Q: The target is the regulatory protein RecX from Candidatus Ornithospirochaeta: MEAYDKAIKLLATREHTEKEMRAKLKQKGFSNADIDSAIARLIAENSLSERRFAESFIRSRLRKSPEGKALLRLRLKDKGTPASIADEVLSEAWESGMYLKPLAMYYSSIERKKGEESARITLLRKGFTERELKEALSLYFTVSESESIDIE

The starting minibinder is: MSERRRRDEEARELIRVMLEFLKELKRELEEVLEEKERKGRDDEKTKGLRDVLKWLDEKIRELEEEQEENGGSGGVTVEEPYDKLDAAFDKALR

Predicted structure:
């Protein structure tokens, strides 16, 4: 089976970075030349997309184990995402407020068990900022107690 | 295109991004520490926070030196530095 066909099967299960795809194809024994040719074709066809990987990664992390923009940027870079793509996708996610509800819910779960100070520090070490935390809590705690305040 | 050049560029960029994360974390923790000191608190969490900030200063300095020495050849990974930091937080700031 050619490198391209193997890569298409891998992509059918989930998005991949170029770095991850190269590593998997090399482990399967394909030559660097065959891998280069397959990757170029996949990119040209938009079957392999660094941007889609980054978007999927951010969404999954925020849903499962929320992390702030700085830490997510570090993780994307470790996965091989180009800096410009990581910055663009993270900027879009943060401008949309995608992190706010996950952040507030994560804070609430820690605060109930360990108190306010521990929750603050935990979120900071996960890469969130105090400003982001204050915004999330303003939207989801104060608003929830008194009746919704529409912040758009 | 040289494979070594590509690996060196990737390592330099990873160090830069790690430094940005650590410096942002340091700024945020310094504000928490300043708030605690302004309120006259010198409890176990305050002492633990000082220890974490000292560790962060040392790590930042190490990475800045590595970056200046033509970058990134130290094999540093994101997961290893964060895991050590996370463990130190758990023990110091329960």
């Amino acid at each position: 089976m050619e490198a391209y066909d193997k890569a298409i099967k891998l992509l059918a299960t989930r998005e991949h970075t170029e770095k991850e795809m190269r590593a998997k194809l090399k482990q399967k024994g394909f030559s660097n030349a065959d891998i280069d040719s397959a990757i170029a074709r996949l990119i040209a066809e938009n079957s392999l997309s660094e941007r889609r990987f980054a978007e999927s990664f951010i969404r999954s992390r925020l849903r499962k184990s929320p992390e702030g923009k700085a830490l997510l940027r570090l993780r994307l870079k470790d996965k091989g995402t180009p800096a410009s793509i990581a910055d663009e996708v993270l900027s879009e996610a943060w401008e949309s407020g995608m992190y706010l509800k996950p952040l507030a819910m994560y804070y609430s779960s820690i605060e109930r068990k360990k108190g306010e100070e521990s929750a603050r520090i935990t979120l900071l070490r996960k890469g969130f900022t105090e400003r982001e935390l204050k915004e999330a809590l303003s939207l989801y705690f104060t608003v929830s107690e008194s009746e919704s305040i529409d912040i758009e | 295109m040289s494979e070594r050049r590509r690996r060196d560029e990737e390592a330099r960029e990873l160090i830069r991004v790690m430094l940005e994360f650590l410096k942002e974390l340091k700024r945020e923790l310094e504000e928490v520490l300043e708030e605690k000191e302004r309120k006259g608190r010198d409890d176990e969490k305050t002492k633990g926070l000082r220890d974490v900030l000292k560790w962060l200063d040392e790590k930042i300095r190490e990475l800045e030196e590595e970056q200046e020495e033509n970058g990134g050849s130290g094999g540093v990974t994101v997961e290893e530095p964060y895991d050590k930091l996370d463990a130190a937080f758990d023990k110091a700031l329960r």

A: All structures here are computed, so every effect on binding is a prediction rather than a measurement.

Q: Does E20→D/E24→D/L29→P/F89→Y give the binder better affinity than the starting design?

A: No, far poorer predicted affinity, with no reliable pose to inspect. Originally, binder E20 forms a salt bridge with target R73, L29 rests on target L124, and F89 lies against target I121 and R125. Proline may distort the first helix, though this trial cannot isolate it.

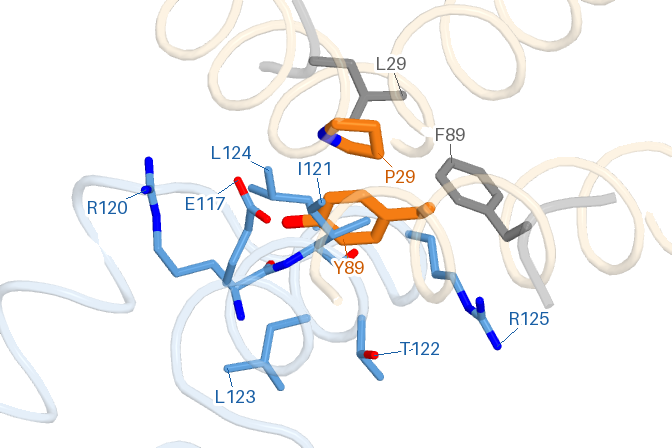
Binder F89→Y and L29→P, overlaid on the earlier pose near target I121, L124 and R125, with old side chains gray, new ones orange and target residues blue. The close-ups each come from a single predicted structure, whose polar contacts are dashed; the text follows the consensus of the predictions, so the two can differ.

Q: Would you keep the F21→W/E24→K/L29→F variant or drop it?

A: Drop it; modelled binding suffers badly. Binder W21 still covers target A70, L71 and L74, F29 reaches target I121, L124 and R125, and K24 finds no lasting partner. However, binder V17 loses target R73 and L25 loses target L124, so the larger rings may displace neighbouring contacts.

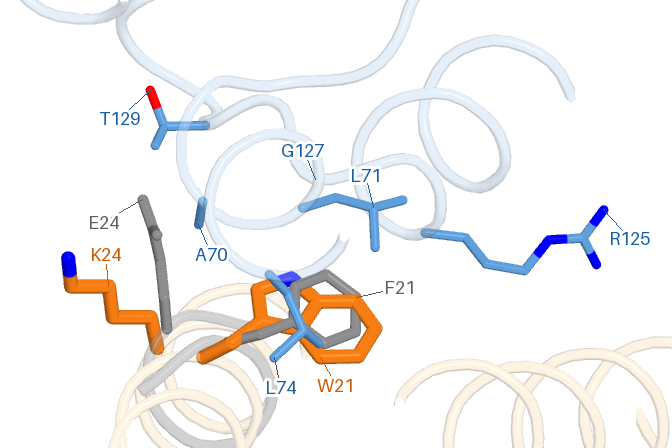
Binder F21→W and E24→K near target A70, L71, L74 and T129.

Q: Any binding penalty from F21→Y?

A: None; it's a predicted bonus. The binder's ring gives up target L74 but stays on A70 and L71, and it gains a hydrogen bond to the backbone of target R125. The added hydroxyl probably anchors the ring while preserving most of its hydrophobic packing. This becomes the best design so far.

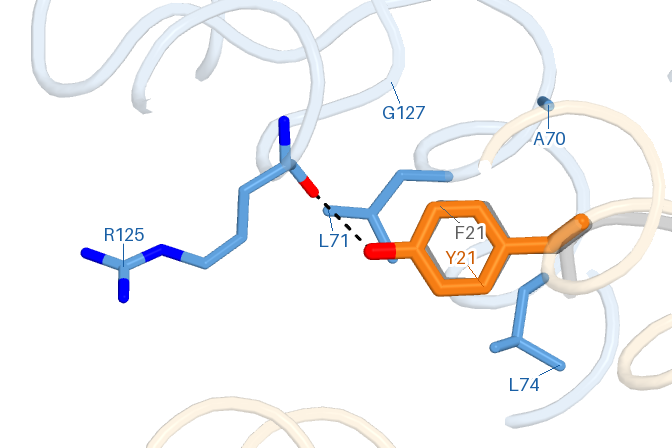
Binder F21→Y among target A70, L71, L74 and R125.

Q: Would V17→I/E24→Q/E31→N/V32→F disrupt binding?

A: No, it enhances predicted binding, and all four carry forward. Binder I17 adds target K77 to valine's contacts with R73 and L74. Q24 hydrogen-bonds to the backbone of target G127 and rests on T129. F32 spreads across target E117, R120 and I121, where valine only grazed the surface, while N31 stays out of contact. Fuller packing and the new hydrogen bond may share the credit.

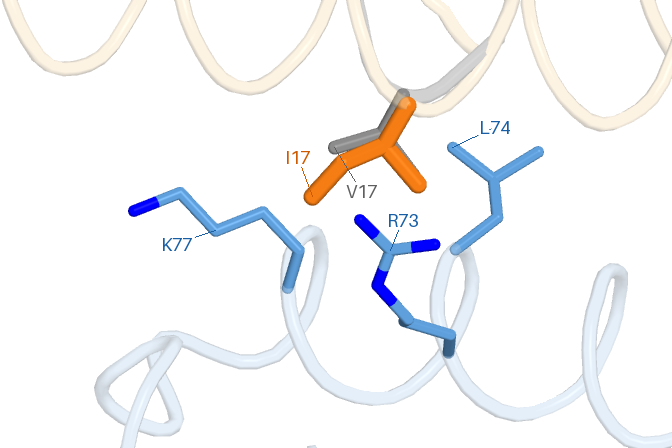
Binder V17→I beside target R73, L74 and K77.

Q: Is E10→D deleterious to binding?

A: No, it is predicted to be neutral. The binder's aspartate forms a salt bridge with target K77, which glutamate only brushed. Binder E13 already pairs with that lysine, so another acid may add little. It is not carried forward.

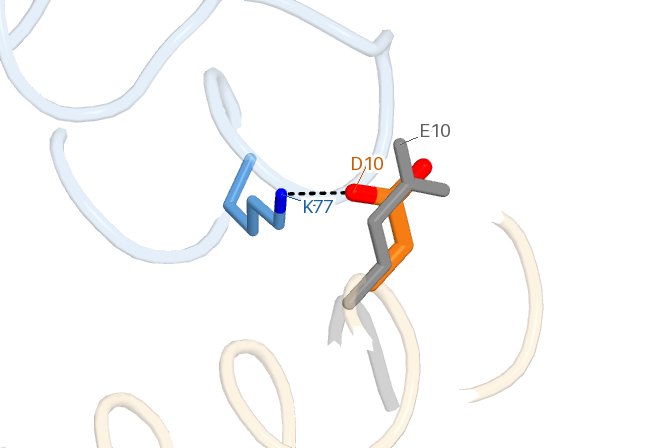
Binder E10→D beside target K77.

Q: Tell me whether E13→K/I17→T/Q24→H/F32→W leaves binding better or worse than in the best design so far.

A: Far worse, by prediction. Binder K13 forfeits the salt bridge to target K77, although T17 gains a hydrogen bond there. H24 loses the bond to target G127's backbone. W32 no longer lies against target R120, whose salt bridge with binder E35 also disappears. These losses plausibly add up.

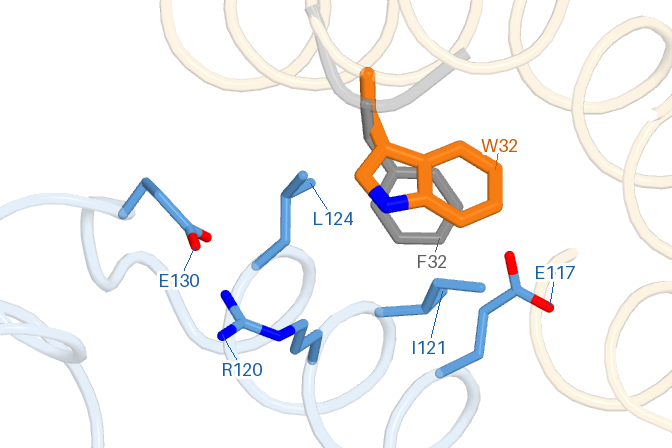
Binder F32→W near target E117, R120 and I121.

Q: Does L14→F/L29→M/L49→F/E79→R give better affinity?

A: No, about equal predicted affinity, so it is set aside. Binder F14 adds target L74 to its K77 contact, M29 reaches target I121, and F49 stays on I121. R79 removes a like-charge pairing with target D78. Binder K45 loses target I121, however, so contacts may simply be redistributed.

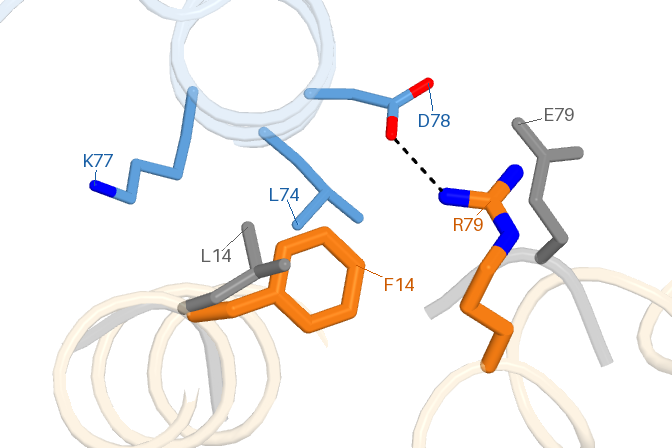
Binder L14→F and E79→R near target L74, K77 and D78.

Q: Would you keep or drop R41→K/N70→H/V78→Y?

A: Either way; predicted binding doesn't shift, and the best design so far stands. Binder positions 41 and 70 lack steady contacts before and after. Y78 gives up valine's contact with target L74, suggesting that this contact is dispensable.

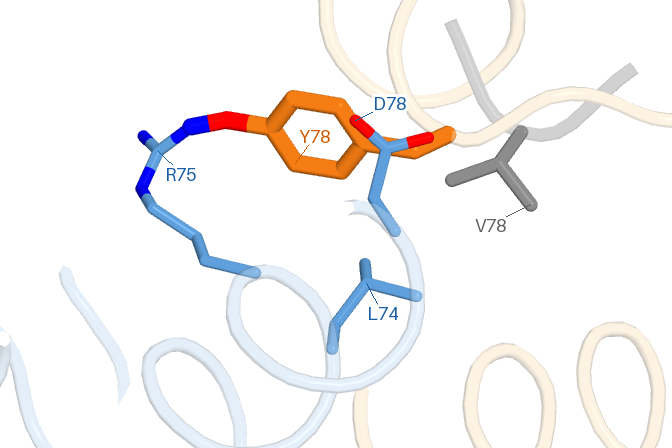
Binder V78→Y near target L74, R75 and D78.

Q: Any penalty from I17→L/Y21→R/K45→Q?

A: None predicted, and no bonus either, so none is adopted. Binder L17 keeps isoleucine's partners. R21 rests on target A70 and L74 and preserves the hydrogen bond to target R125's backbone, suggesting that a long donor can replace tyrosine. Q45 loses its bond to target S118, while binder R41 picks up a salt bridge with target E117.

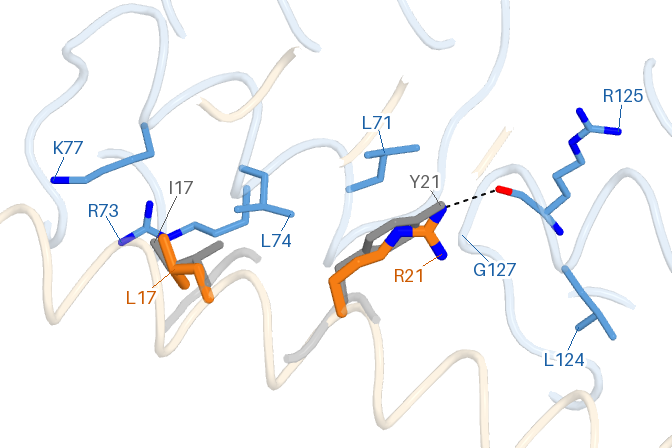
Binder Y21→R and I17→L near target R73, L74, K77 and R125.

Q: Would R41→K/V52→L/P81→L disrupt binding?

A: No, modelled binding improves, and all three carry forward. Binder K41 forms a salt bridge with target E117, L81 grazes target L74, and L52 makes no steady contact. Binder Y82 gains a hydrogen bond to target K126, while D90 loses its bridge to target R125. R41→K made no such bridge in its earlier combination, so the other substitutions may help by adjusting the binder's own structure.

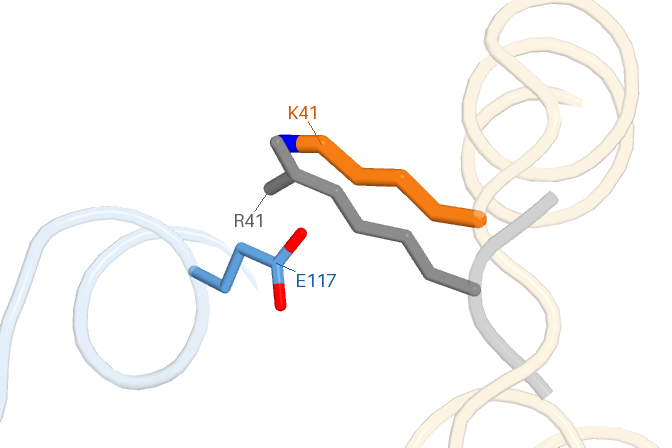
Binder R41→K beside target E117.

Q: Is A92→V deleterious?

A: No, it is neutral in the prediction, and alanine stays. The binder's valine just brushes target I121, and binder L93 gains target S118. These contacts are probably too peripheral to matter.

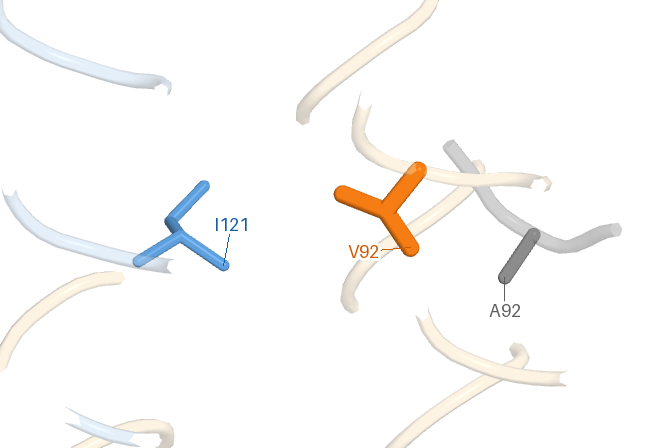
Binder A92→V near target I121, with the old binder overlaid on the new pose.

Q: Does M18→R/E20→H/L29→N/E35→K leave binding better or worse?

A: Much worse in the prediction, and the pose moves. Binder K35 exchanges a salt bridge with target R120 for likely repulsion near target K134. R18 puts a charge against hydrophobic target L74, while positions 20 and 29 had only marginal contacts. Binder E13's bridge to target K77 also breaks. Mismatched charge is a plausible cause.

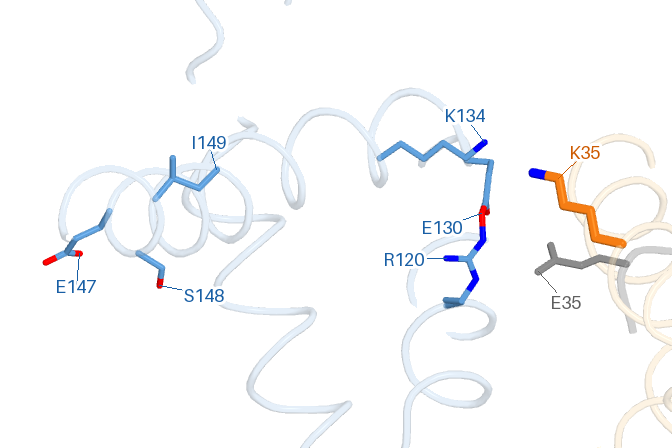
Binder E35→K near target R120, E130 and K134.

Q: Does E13→D/L25→K/K41→Y/F89→E give better affinity?

A: No, far poorer predicted affinity, and no trustworthy pose emerges. Binder L25 had covered target L124, and F89 target I121 and R125, so charges there probably spoil hydrophobic packing. The substitutions also shorten the partner of target K77 and remove a positive partner of target E117.

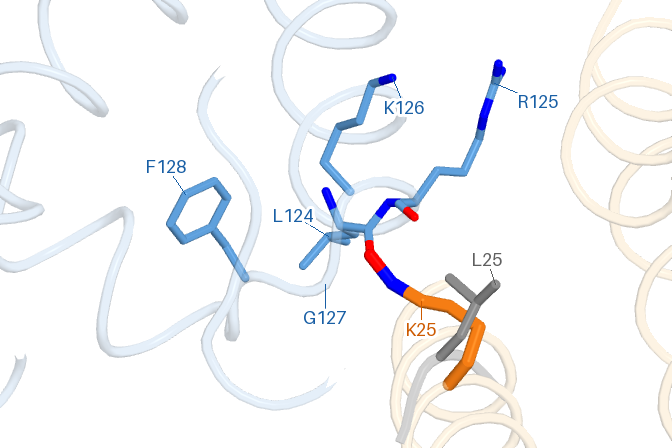
Binder L25→K near target L124 and R125.

Q: Would you keep or drop E10→D/K45→L/A92→V?

A: Either way; computed binding is about unchanged, so it is left behind. Binder D10 retains the bridge that E10 now makes to target K77, and V92 has no steady partner. L45 stays against target E117 and I121 without bonding to S118, again suggesting that this hydrogen bond is optional.

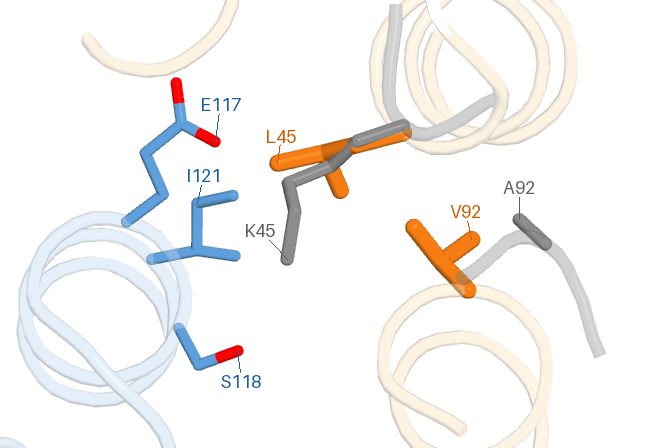
Binder K45→L and A92→V near target E117, S118 and I121.

Q: Any penalty from L14→Q/I17→Y/Y21→E?

A: Yes, a predicted penalty. Binder Q14 only skims target K77, and Y17 holds target R73 but loses L74 and K77. E21 retains target A70 but loses L71 and the bond to R125's backbone, which its carboxylate cannot donate. Thinner packing and that missing bond probably both contribute.

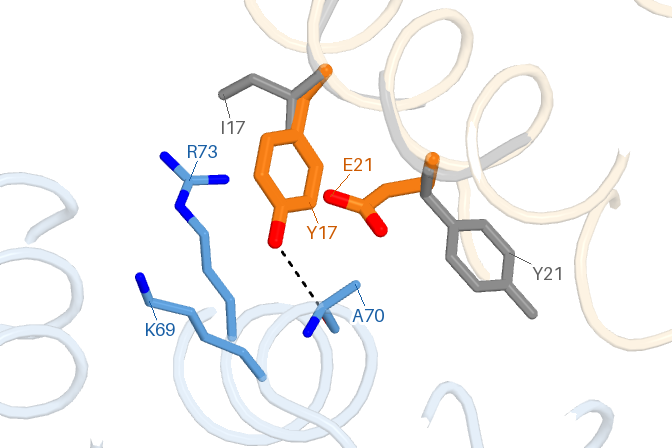
Binder I17→Y and Y21→E near target A70 and R73, with the old binder overlaid on the new pose.

Q: Which design comes out best overall?

A: The one carrying V17→I/F21→Y/E24→Q/E31→N/V32→F/R41→K/V52→L/P81→L. It has a confidently modelled interface and is predicted to bind far better than the start: MSERRRRDEEARELIRIMLEYLKQLKRELENFLEEKERKGKDDEKTKGLRDLLKWLDEKIRELEEEQEENGGSGGVTVEELYDKLDAAFDKALR

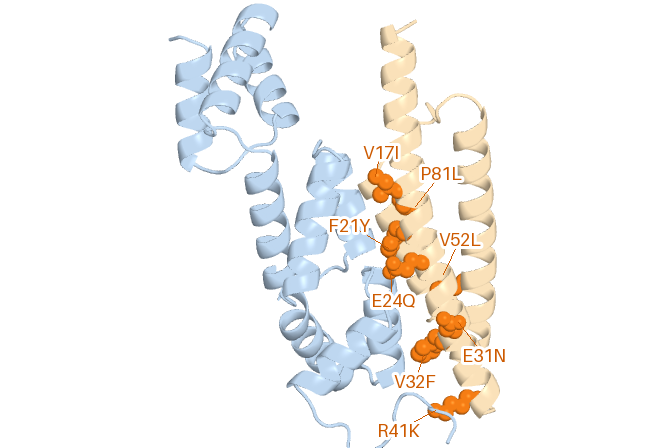
The final complex, with the target pale blue, the binder pale orange and side chains that differ from the start as orange spheres.

Q: What does this target want from a binder?

A: The predictions favor hydrophobic cover on two target patches: binder I17, M18, Y21 and Y82 around target A70, L71 and L74, and binder L25, F32 and F89 around target I121 and L124. They also favor hydrogen-bond donors at binder positions 21 and 24, facing the backbone of target R125 and G127. Tyrosine at 21 is the only improvement isolated by a single substitution.

Around these patches, the favored charges are complementary: binder acids at 13, 35 and 86 for target K77, R120 and R125, and lysines at 36 and 41 for target E117.

On the evidence of combined substitutions, the predictions argue against reversing the charges at 13 or 35, putting charges at 18, 25 or 89, or placing an acid at 21. The same caution applies to proline in the first helix and oversized rings at 17, 21 or 32.